# Side-chain swaps in a nanobody against a FimT family protein

The target was a pilus assembly FimT family protein from Photobacterium leiognathi, possibly a single domain of it.

Target sequence: MAAPSFNNLFASNTMKRTSTELRGLIVAAKSEAVMRGTDVYLHTIGLTSTKTLTDNWCLIATTDATITDCDHSNVLYKVDGSQMTGLNIQRHDSYATIRIDKMNGQPDFNNSALPIDWITFEKESGKAPIYPL

Starting nanobody (VHH): QVQLQESGGGLVQAGGSLRLSCAASGITISGLRMAWYRQTPGKQRERIAIISEGGNTEYVDSVKGRFTISRDDAKNTMYLQMNSLIPEDTAVYYCNLQKDTPRKTYDFWGRGTQVTVSS

Computed backbone of the complex, before any changes:
């Protein structure tokens, strides 16, 4: 195969890993809520509704709604932006936090569905595809 | 330092209305995320309404269409207008404000105000 432009035709390994890690956390959180019989909170920390080049963010899953610290020892799961450098990333303005309901493993807002555009990102150095969750 | 004070709770008949207020001091609320939570005895605190930093609002299904969250930045105060109240709305209602840093979101909470809806 001819080598196409990396910026226009292929997602970077970082973008694929980031998508996999974020999706993996969400699936795990839904399972934990049902299996534990307790709500699980998904907190985005260090992200805003404006796409920004940053590696200083996290997504955490926790059973204690008051745990909102990327470095807290009692989170169930974490995706840390420091391992996903070079991303322009944002989260949906309305969804800094999502509560996963213990009864059905689904979010409490948006008709019990995660928004398609909850967290979106792209590689800084090019026109890489946007990776929705 | 940062203080959130709820007011406006009380006893109300089913079908009635209340307006809760959350006055903030020690912090400017403009551009911050705020929310109303409620808690009944023996249950976890439930988030029922949010107002985002961009001013967008979201509600849980059980209150959508009946409750309205709003804020007045000039008065540094958030509100919850509660209409068509039902006995299931009986709870302590808490004001929440979030301030972001890159690695931590600081939550500030009020002391809560009791809302009791009689049948």
């Amino acid at each position: 195969m001819a080598a196409p432009s990396f910026n226009n035709l292929f997602a970077s390994n970082t973008m694929k890993r980031t998508s996999t890690e974020l999706r993996g956390l969400i699936v795990a959180a839904k399972s934990e809520a049902v299996m534990r019989g307790t709500d699980v909170y998904l907190h985005t920390i260090g992200l805003t509704s404006t796409k920004t080049l940053t590696d200083n963010w996290c997504l955490i899953a926790t059973t204690d709604a008051t745990i909102t610290d990327c470095d807290h020892s009692n989170v169930l799961y974490k995706v840390d932006g420091s391992q996903m450098t070079g991303l322009n990333i944002q989260r949906h303005d309305s969804y800094a936090t999502i509560r996963i309901d213990k009864m059905n493993g689904q979010p409490d807002f948006n008709n019990s569905a995660l928004p398609i555009d909850w967290i979106t990102f792209e590689k800084e150095s090019g026109k890489a595809p946007i990776y929705p969750l | 330092q940062v203080q959130l004070q709820e007011s406006g709770g009380g006893l109300v008949q089913a079908g009635g209305s209340l307006r809760l207020s959350c006055a903030a001091s020690g912090i400017t609320i403009s551009g911050l995320r705020m929310a109303w939570y409620r808690q009944t005895p023996g249950k976890q605190r439930e988030r029922i309404a949010i107002i985002s930093e961009g001013g967008n609002t979201e509600y849980v299904d059980s209150v959508k269409g009946r409750f309205t969250i709003s804020r007045d930045d000039a008065k540094n105060t958030m509100y919850l207008q509660m209409n068509s109240l039902i006995p299931e709305d009986t709870a302590v209602y808490y004001c929440n404000l979030q301030k972001d840093t890159p690695r931590k979101t600081y939550d500030f909470w009020g002391r809560g105000t009791q809302v009791t809806v009689s049948s």

Residues are numbered sequentially along each chain, without an antibody numbering scheme. The site on the target was mostly loops. The binder's CDR2 and nearby framework faced target Asp93 to Thr97, Asp108 and Phe109, while CDR3 lay against target Asn56, Trp57, Thr68 to Asp71 and Asp80.

All structures and outcomes here were computed, and none was measured. Each round applied swaps to the best design so far, called the parent.

## Round 1: R103M/D107Q

Under R103M/D107Q, predicted affinity moved sharply downward. In the parent's CDR3, Arg103 formed salt bridges with target Asp71 and Asp80, hydrogen-bonded to the Trp57 backbone and packed against Asn56 and Cys70. Binder Asp107 hydrogen-bonded to target Thr68. The variant had no reliable pose. Methionine cannot form salt bridges, a plausible cost, but either swap could have been responsible.

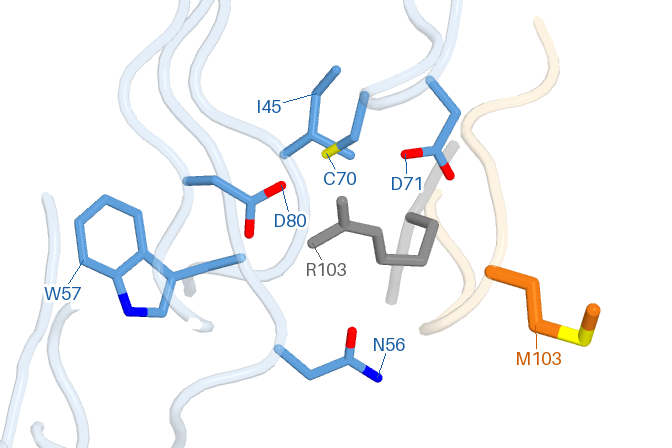
R103M laid onto the parent's pose near target Asp71 and Asp80, with the old side chain gray, the new one orange and target residues blue. Here and below, any dashes link polar atoms that lie close in one sampled model; the text counts only contacts that most of the models share.

## Round 2: S52R

For predicted binding to the target, S52R was strongly detrimental. Ser52 in CDR2 had rested against target Asp93 and hydrogen-bonded to it. Arginine might seem a natural partner for aspartate, yet no convincing complex emerged, perhaps because the space suited only a small side chain.

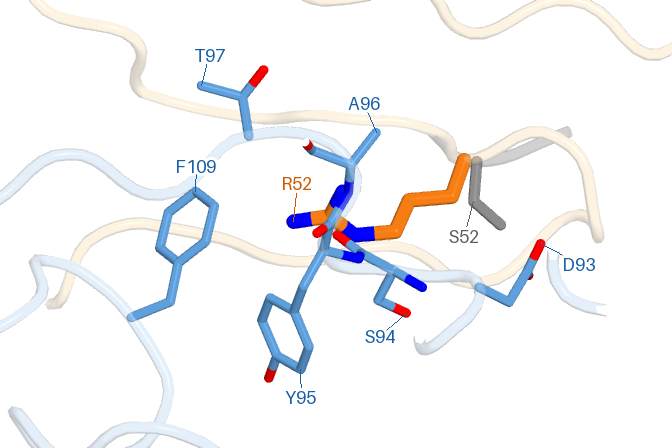
S52R laid onto the parent's pose beside target Asp93 to Thr97 and Phe109.

## Round 3: R103E/T105V

Against the target, the R103E/T105V form was predicted to perform far worse than the parent. Its placement was uncertain. Glutamate at binder position 103 would face target Asp71 and Asp80 with a repelling charge. Thr105, also in CDR3, had bonded to target Thr68 through backbone atoms, which valine retains. Charge reversal was therefore the likelier cause, though it was not isolated.

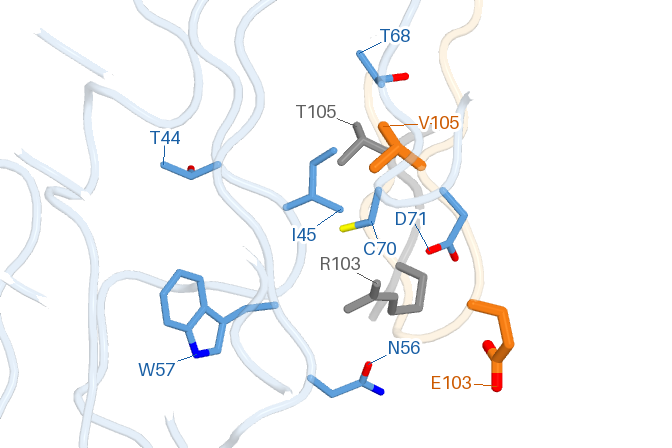
R103E/T105V laid onto the parent's pose near target Trp57, Thr68, Cys70 and Asp71.

## Round 4: I50F

In silico, I50F lowered affinity for the target. Ile50 in CDR2 had packed against target Ser94 and Phe109, whereas phenylalanine kept only Ser94. Framework Arg47 also lost its hydrogen bond to the target Thr97 backbone, its salt bridge with Asp108 and its packing against Phe109. The larger ring may have displaced this part of the interface.

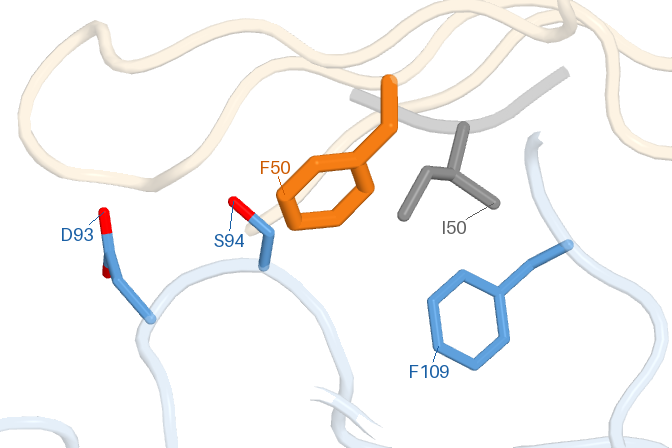
I50F with target Asp93, Ser94 and Phe109.

## Round 5: S52N

When S52N was applied, modelled binding weakened greatly. Like serine, asparagine touched and hydrogen-bonded to target Asp93, but binder Arg47 lost its hold on target Thr97, Asp108 and Phe109. Even modest extra bulk seemed to shift the binder, so preserving a local bond was not enough.

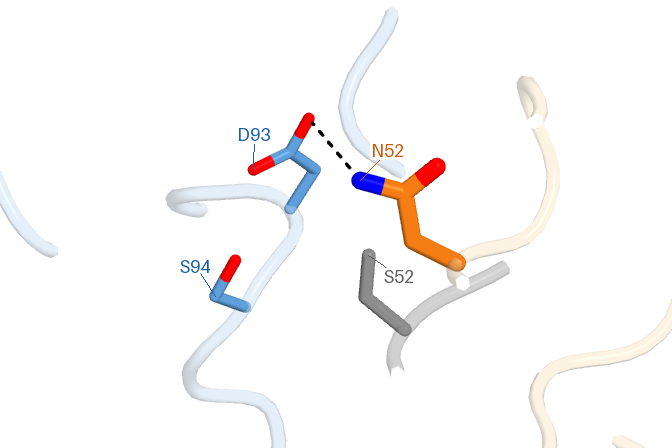
S52N beside target Asp93 and Ser94.

## Round 6: R103V

Under R103V, computed affinity fell steeply. No dependable pose was found. This swap came alone, showing that replacing binder Arg103 could by itself undo the modelled complex. Short, uncharged valine presumably could not stand in for arginine's reach and positive charge at target Asp71 and Asp80.

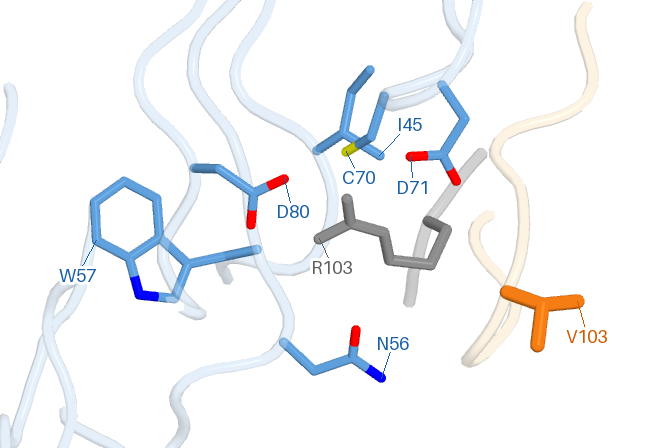
R103V laid onto the parent's pose near target Trp57, Asp71 and Asp80.

## Round 7: N56S/R103Q

For predicted binding, N56S/R103Q was highly detrimental. The binder's own Asn56, in CDR2, had hydrogen-bonded to target Asp93, but the variant's pose was too uncertain to show whether serine could do so. Glutamine at 103 offered polarity without charge. Given round 6, losing arginine may have sufficed, leaving the effect of N56S unknown.

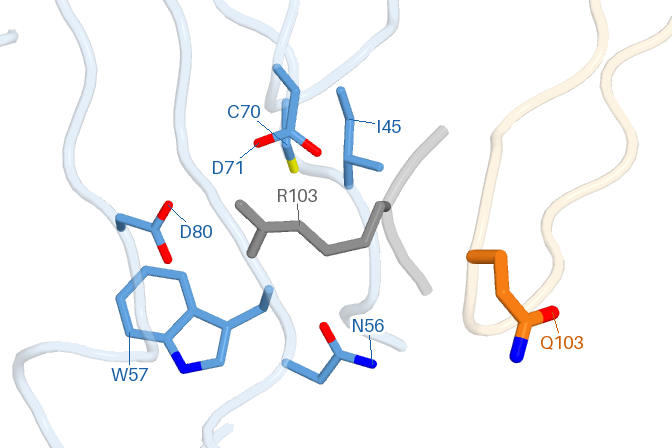
R103Q laid onto the parent's pose near target Asn56, Asp71 and Asp80.

## Round 8: R33L

The R33L form performed far worse than the parent in the prediction. Arg33 in CDR1 had packed against target Ala96, close to the like charge of Arg91. Leucine removed that repulsion but only grazed target Asp93, Ser94 and Ala96.

Binder Arg47 and Glu53 lost their salt bridges with target Asp108 and Arg91, respectively. New hydrogen bonds, from binder Glu53 to target Ser49 and binder Asp100 to the target Gly46 backbone, apparently did not compensate.

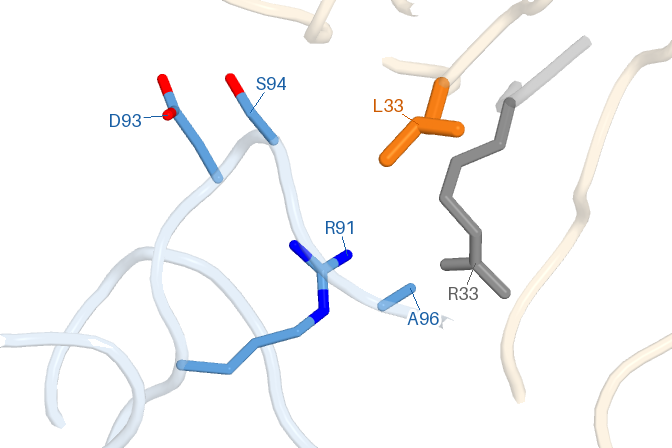
R33L with target Arg91, Asp93, Ser94 and Ala96.

## Round 9: Y59R

In silico, Y59R raised affinity for the target. Both tyrosine and arginine at this CDR2 position merely brushed target Phe109, so the contacts did not explain the gain. The variant became the parent.

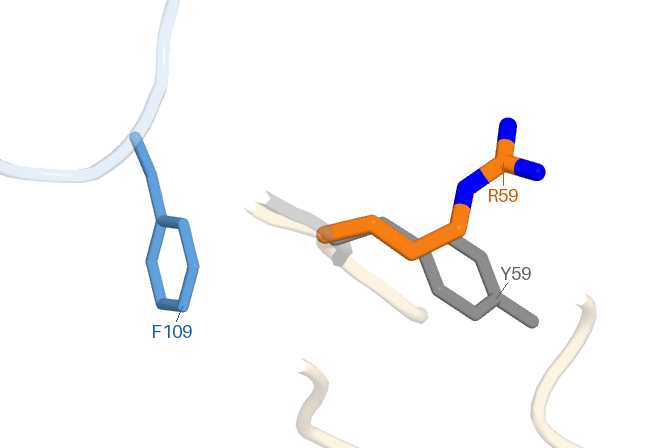
Y59R near target Phe109.

## Round 10: E58D

When E58D was applied, predicted binding strengthened. Glu58 in CDR2 had hydrogen-bonded to target Tyr95 and packed against Tyr95 and Phe109. Aspartate kept all this and added a hydrogen bond to the target Asn110 backbone, while binder Ile50 traded target Ser94 for Tyr95. The shorter side chain probably placed the same charge more favorably. E58D was carried forward alongside Y59R.

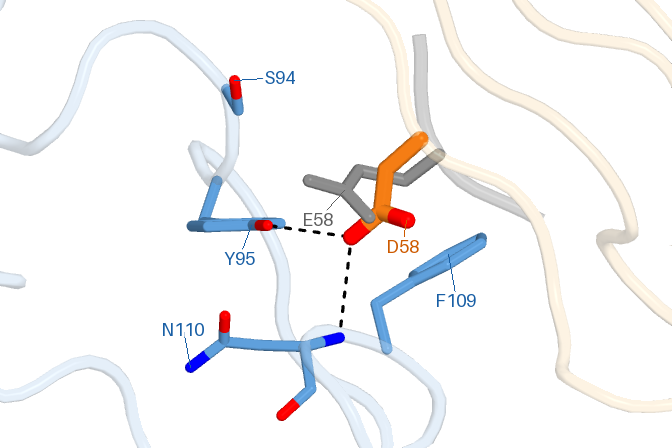
E58D among target Ser94, Tyr95, Phe109 and Asn110.

## Round 11: S52H/R103P

Under S52H/R103P, predicted affinity dropped a long way. The binder had no trustworthy placement. Histidine brought a ring to where serine had met target Asp93. Proline removed the charge facing target Asp71 and Asp80 and could have distorted the backbone pairing with Cys70. Both positions had already proved sensitive, and their effects could not be separated.

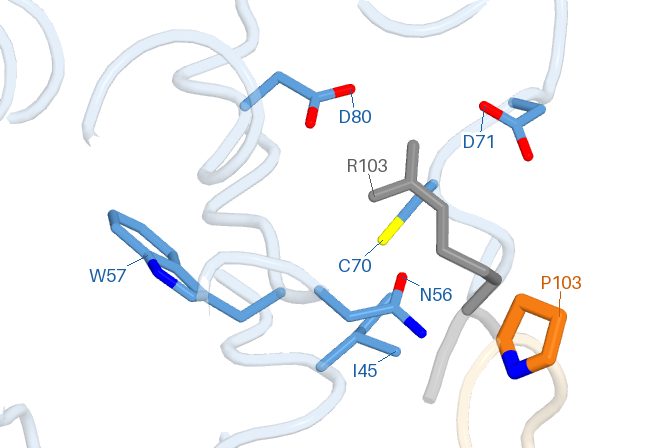
R103P laid onto the parent's pose near target Cys70, Asp71 and Asp80.

## Round 12: R59Y/D100E

For predicted binding, R59Y/D100E was about neutral. The restored Tyr59 only skimmed target Phe109, as arginine had. In CDR3, Asp100 had scarcely reached target Leu47 and Arg91, while the longer glutamate packed against Ile45 and Gly46 and hydrogen-bonded to the Gly46 backbone. A gain there may have offset the loss of Arg59, or both effects may have been small. The parent was kept.

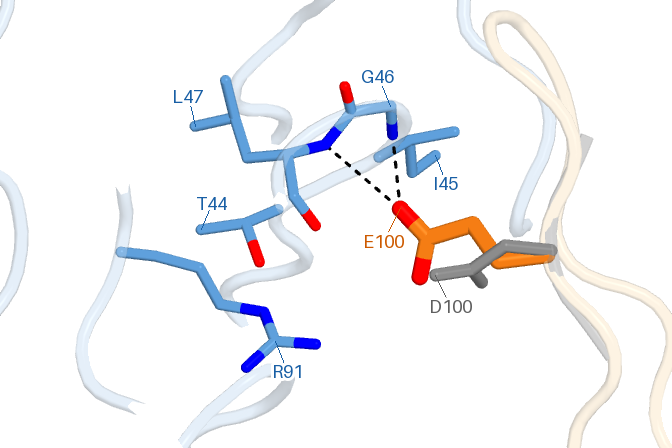
D100E with target Ile45, Gly46, Leu47 and Arg91.

## Round 13: G54H/R59Y

Against the target, the G54H/R59Y form was predicted to perform better than the parent. Gly54 in CDR2 had hydrogen-bonded to target Asp93 through its backbone. Histidine both hydrogen-bonded to Asp93 and packed against it, although binder Glu53 lost its salt bridge with target Arg91. Position 59 stayed marginal to target Phe109.

The added packing was a plausible source of the gain, but G54H was never tested alone. The new parent carried His54 and Asp58, with Tyr59 restored.

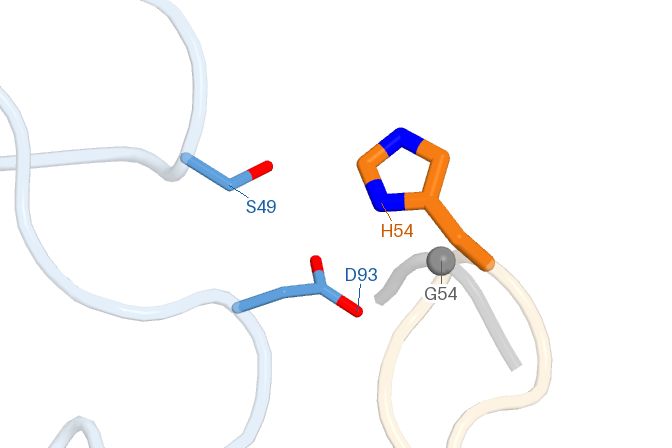
G54H near target Ser49 and Asp93.

## Round 14: S52P/D58K

In silico, S52P/D58K greatly lowered affinity. No credible pose remained. Proline lacked the hydroxyl that binder Ser52 could offer target Asp93. Lysine reversed the charge and lengthened the side chain where binder Asp58 had fitted against target Tyr95, Phe109 and Asn110. Either change could have been enough.

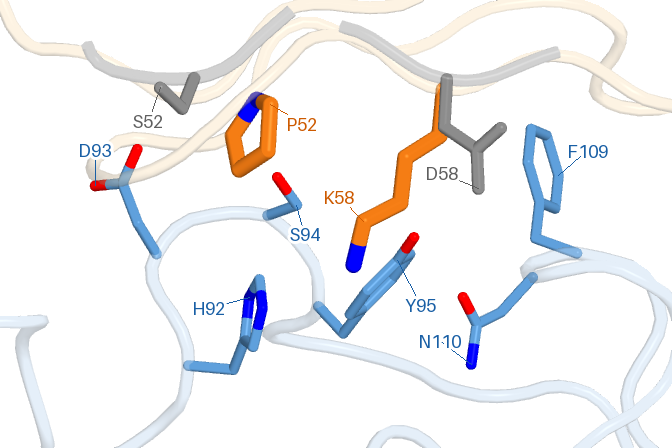
S52P/D58K laid onto the parent's pose near target Asp93, Tyr95, Phe109 and Asn110.

## Round 15: R33K/T101S

When R33K/T101S was applied, computed binding weakened markedly. Like arginine, binder Lys33 packed against target Ala96 near Arg91. Ser101 in CDR3, like threonine, hardly met target Ile45 and Gly46, and binder Ile50 regained target Ser94. These contacts did not account for the loss. Together with round 8, it hinted that arginine itself mattered at 33, though T101S may have contributed.

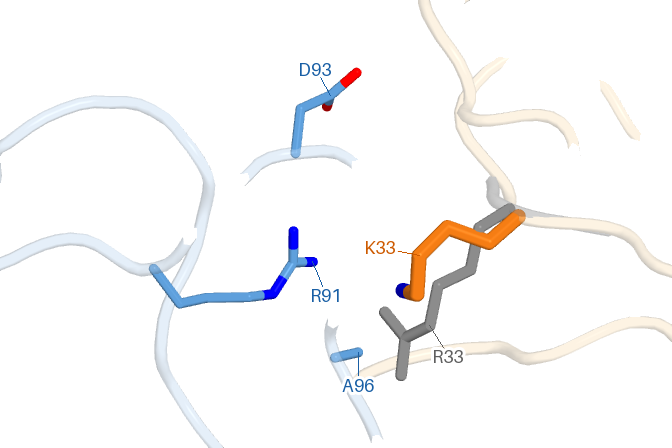
R33K with target Arg91, Asp93 and Ala96.

## Round 16: K104Y

Under K104Y, predicted affinity moved far downward. Lys104 in CDR3 had packed against target Asp69, and the tyrosine variant could not be placed with confidence. Although lysine formed no salt bridge, its flexible, positive side chain may have suited this acidic loop better than a bulky ring.

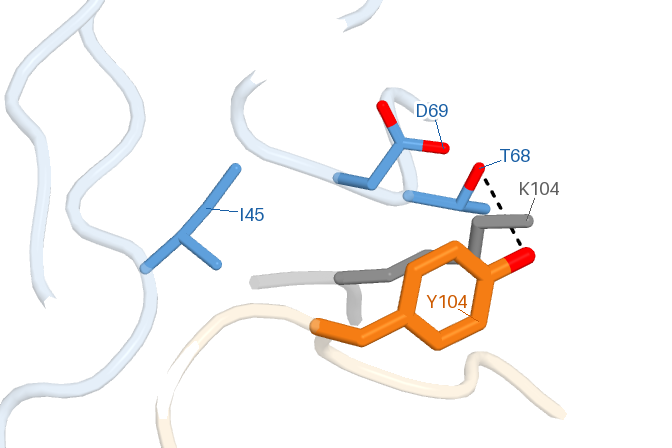
K104Y laid onto the parent's pose near target Ile45, Thr68 and Asp69.

## Round 17: I50V/Y59T

For modelled binding, I50V/Y59T was severely detrimental. Binder Ile50 had packed against target Tyr95 and Phe109, and the smaller valine kept only Phe109. Thr59, like tyrosine, made only glancing contact with target Phe109. Framework Arg47 gained packing against target Thr97, but framework Lys64 lost a hydrogen bond to target Asn111. Alongside round 4, this suggested that isoleucine's size suited position 50, although Y59T could have shared the blame.

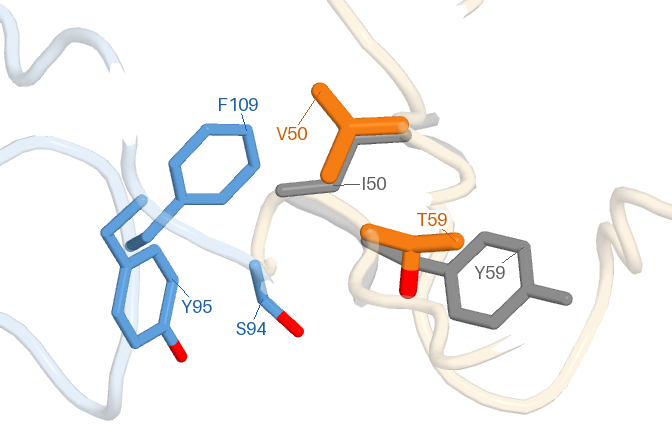
I50V/Y59T with target Ser94, Tyr95 and Phe109.

## The best design

The best design came from round 13 and differed from the start by G54H/E58D. It was predicted to bind far better than the starting nanobody, with a confidently modelled interface.

Final sequence: QVQLQESGGGLVQAGGSLRLSCAASGITISGLRMAWYRQTPGKQRERIAIISEHGNTDYVDSVKGRFTISRDDAKNTMYLQMNSLIPEDTAVYYCNLQKDTPRKTYDFWGRGTQVTVSS

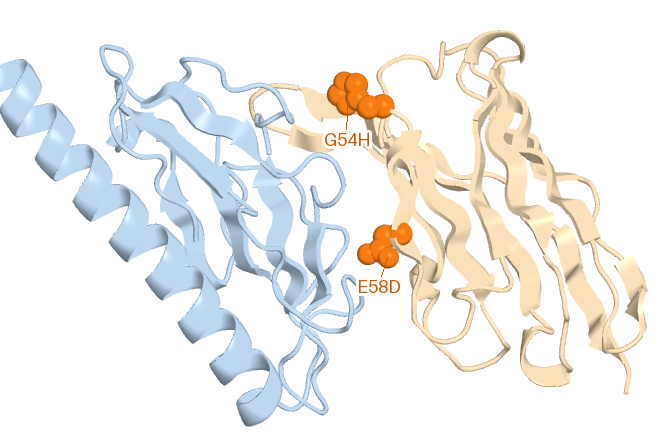
The whole final complex, with the target pale blue, the binder pale orange and the side chains that differ from the start as orange spheres.

## What this target wants from a binder

In CDR3, the predictions favored a long, positive arginine at 103, facing target Asp71 and Asp80. Every variant lacking it fared far worse. They also favored lysine over tyrosine at 104, beside target Asp69.

Around target Asp93, they favored hydrogen-bonding side chains of the right size: a small serine at binder position 52, with asparagine at 56 and histidine at 54, the last supported only by a paired swap.

At target Tyr95 and Phe109, they favored a medium-sized aliphatic isoleucine at binder position 50 and a short, acidic aspartate at 58 that also reached the target Asn110 backbone. Framework Arg47's salt bridge with target Asp108 appeared worth protecting, since it vanished in several weaker variants. Binder Arg33 was best retained despite nearby target Arg91, while position 59 accommodated tyrosine or arginine.

The predictions argued against removing the charge at binder position 103, enlarging 52, placing an aromatic ring at 50 or 104, and judging a swap by its local contacts alone.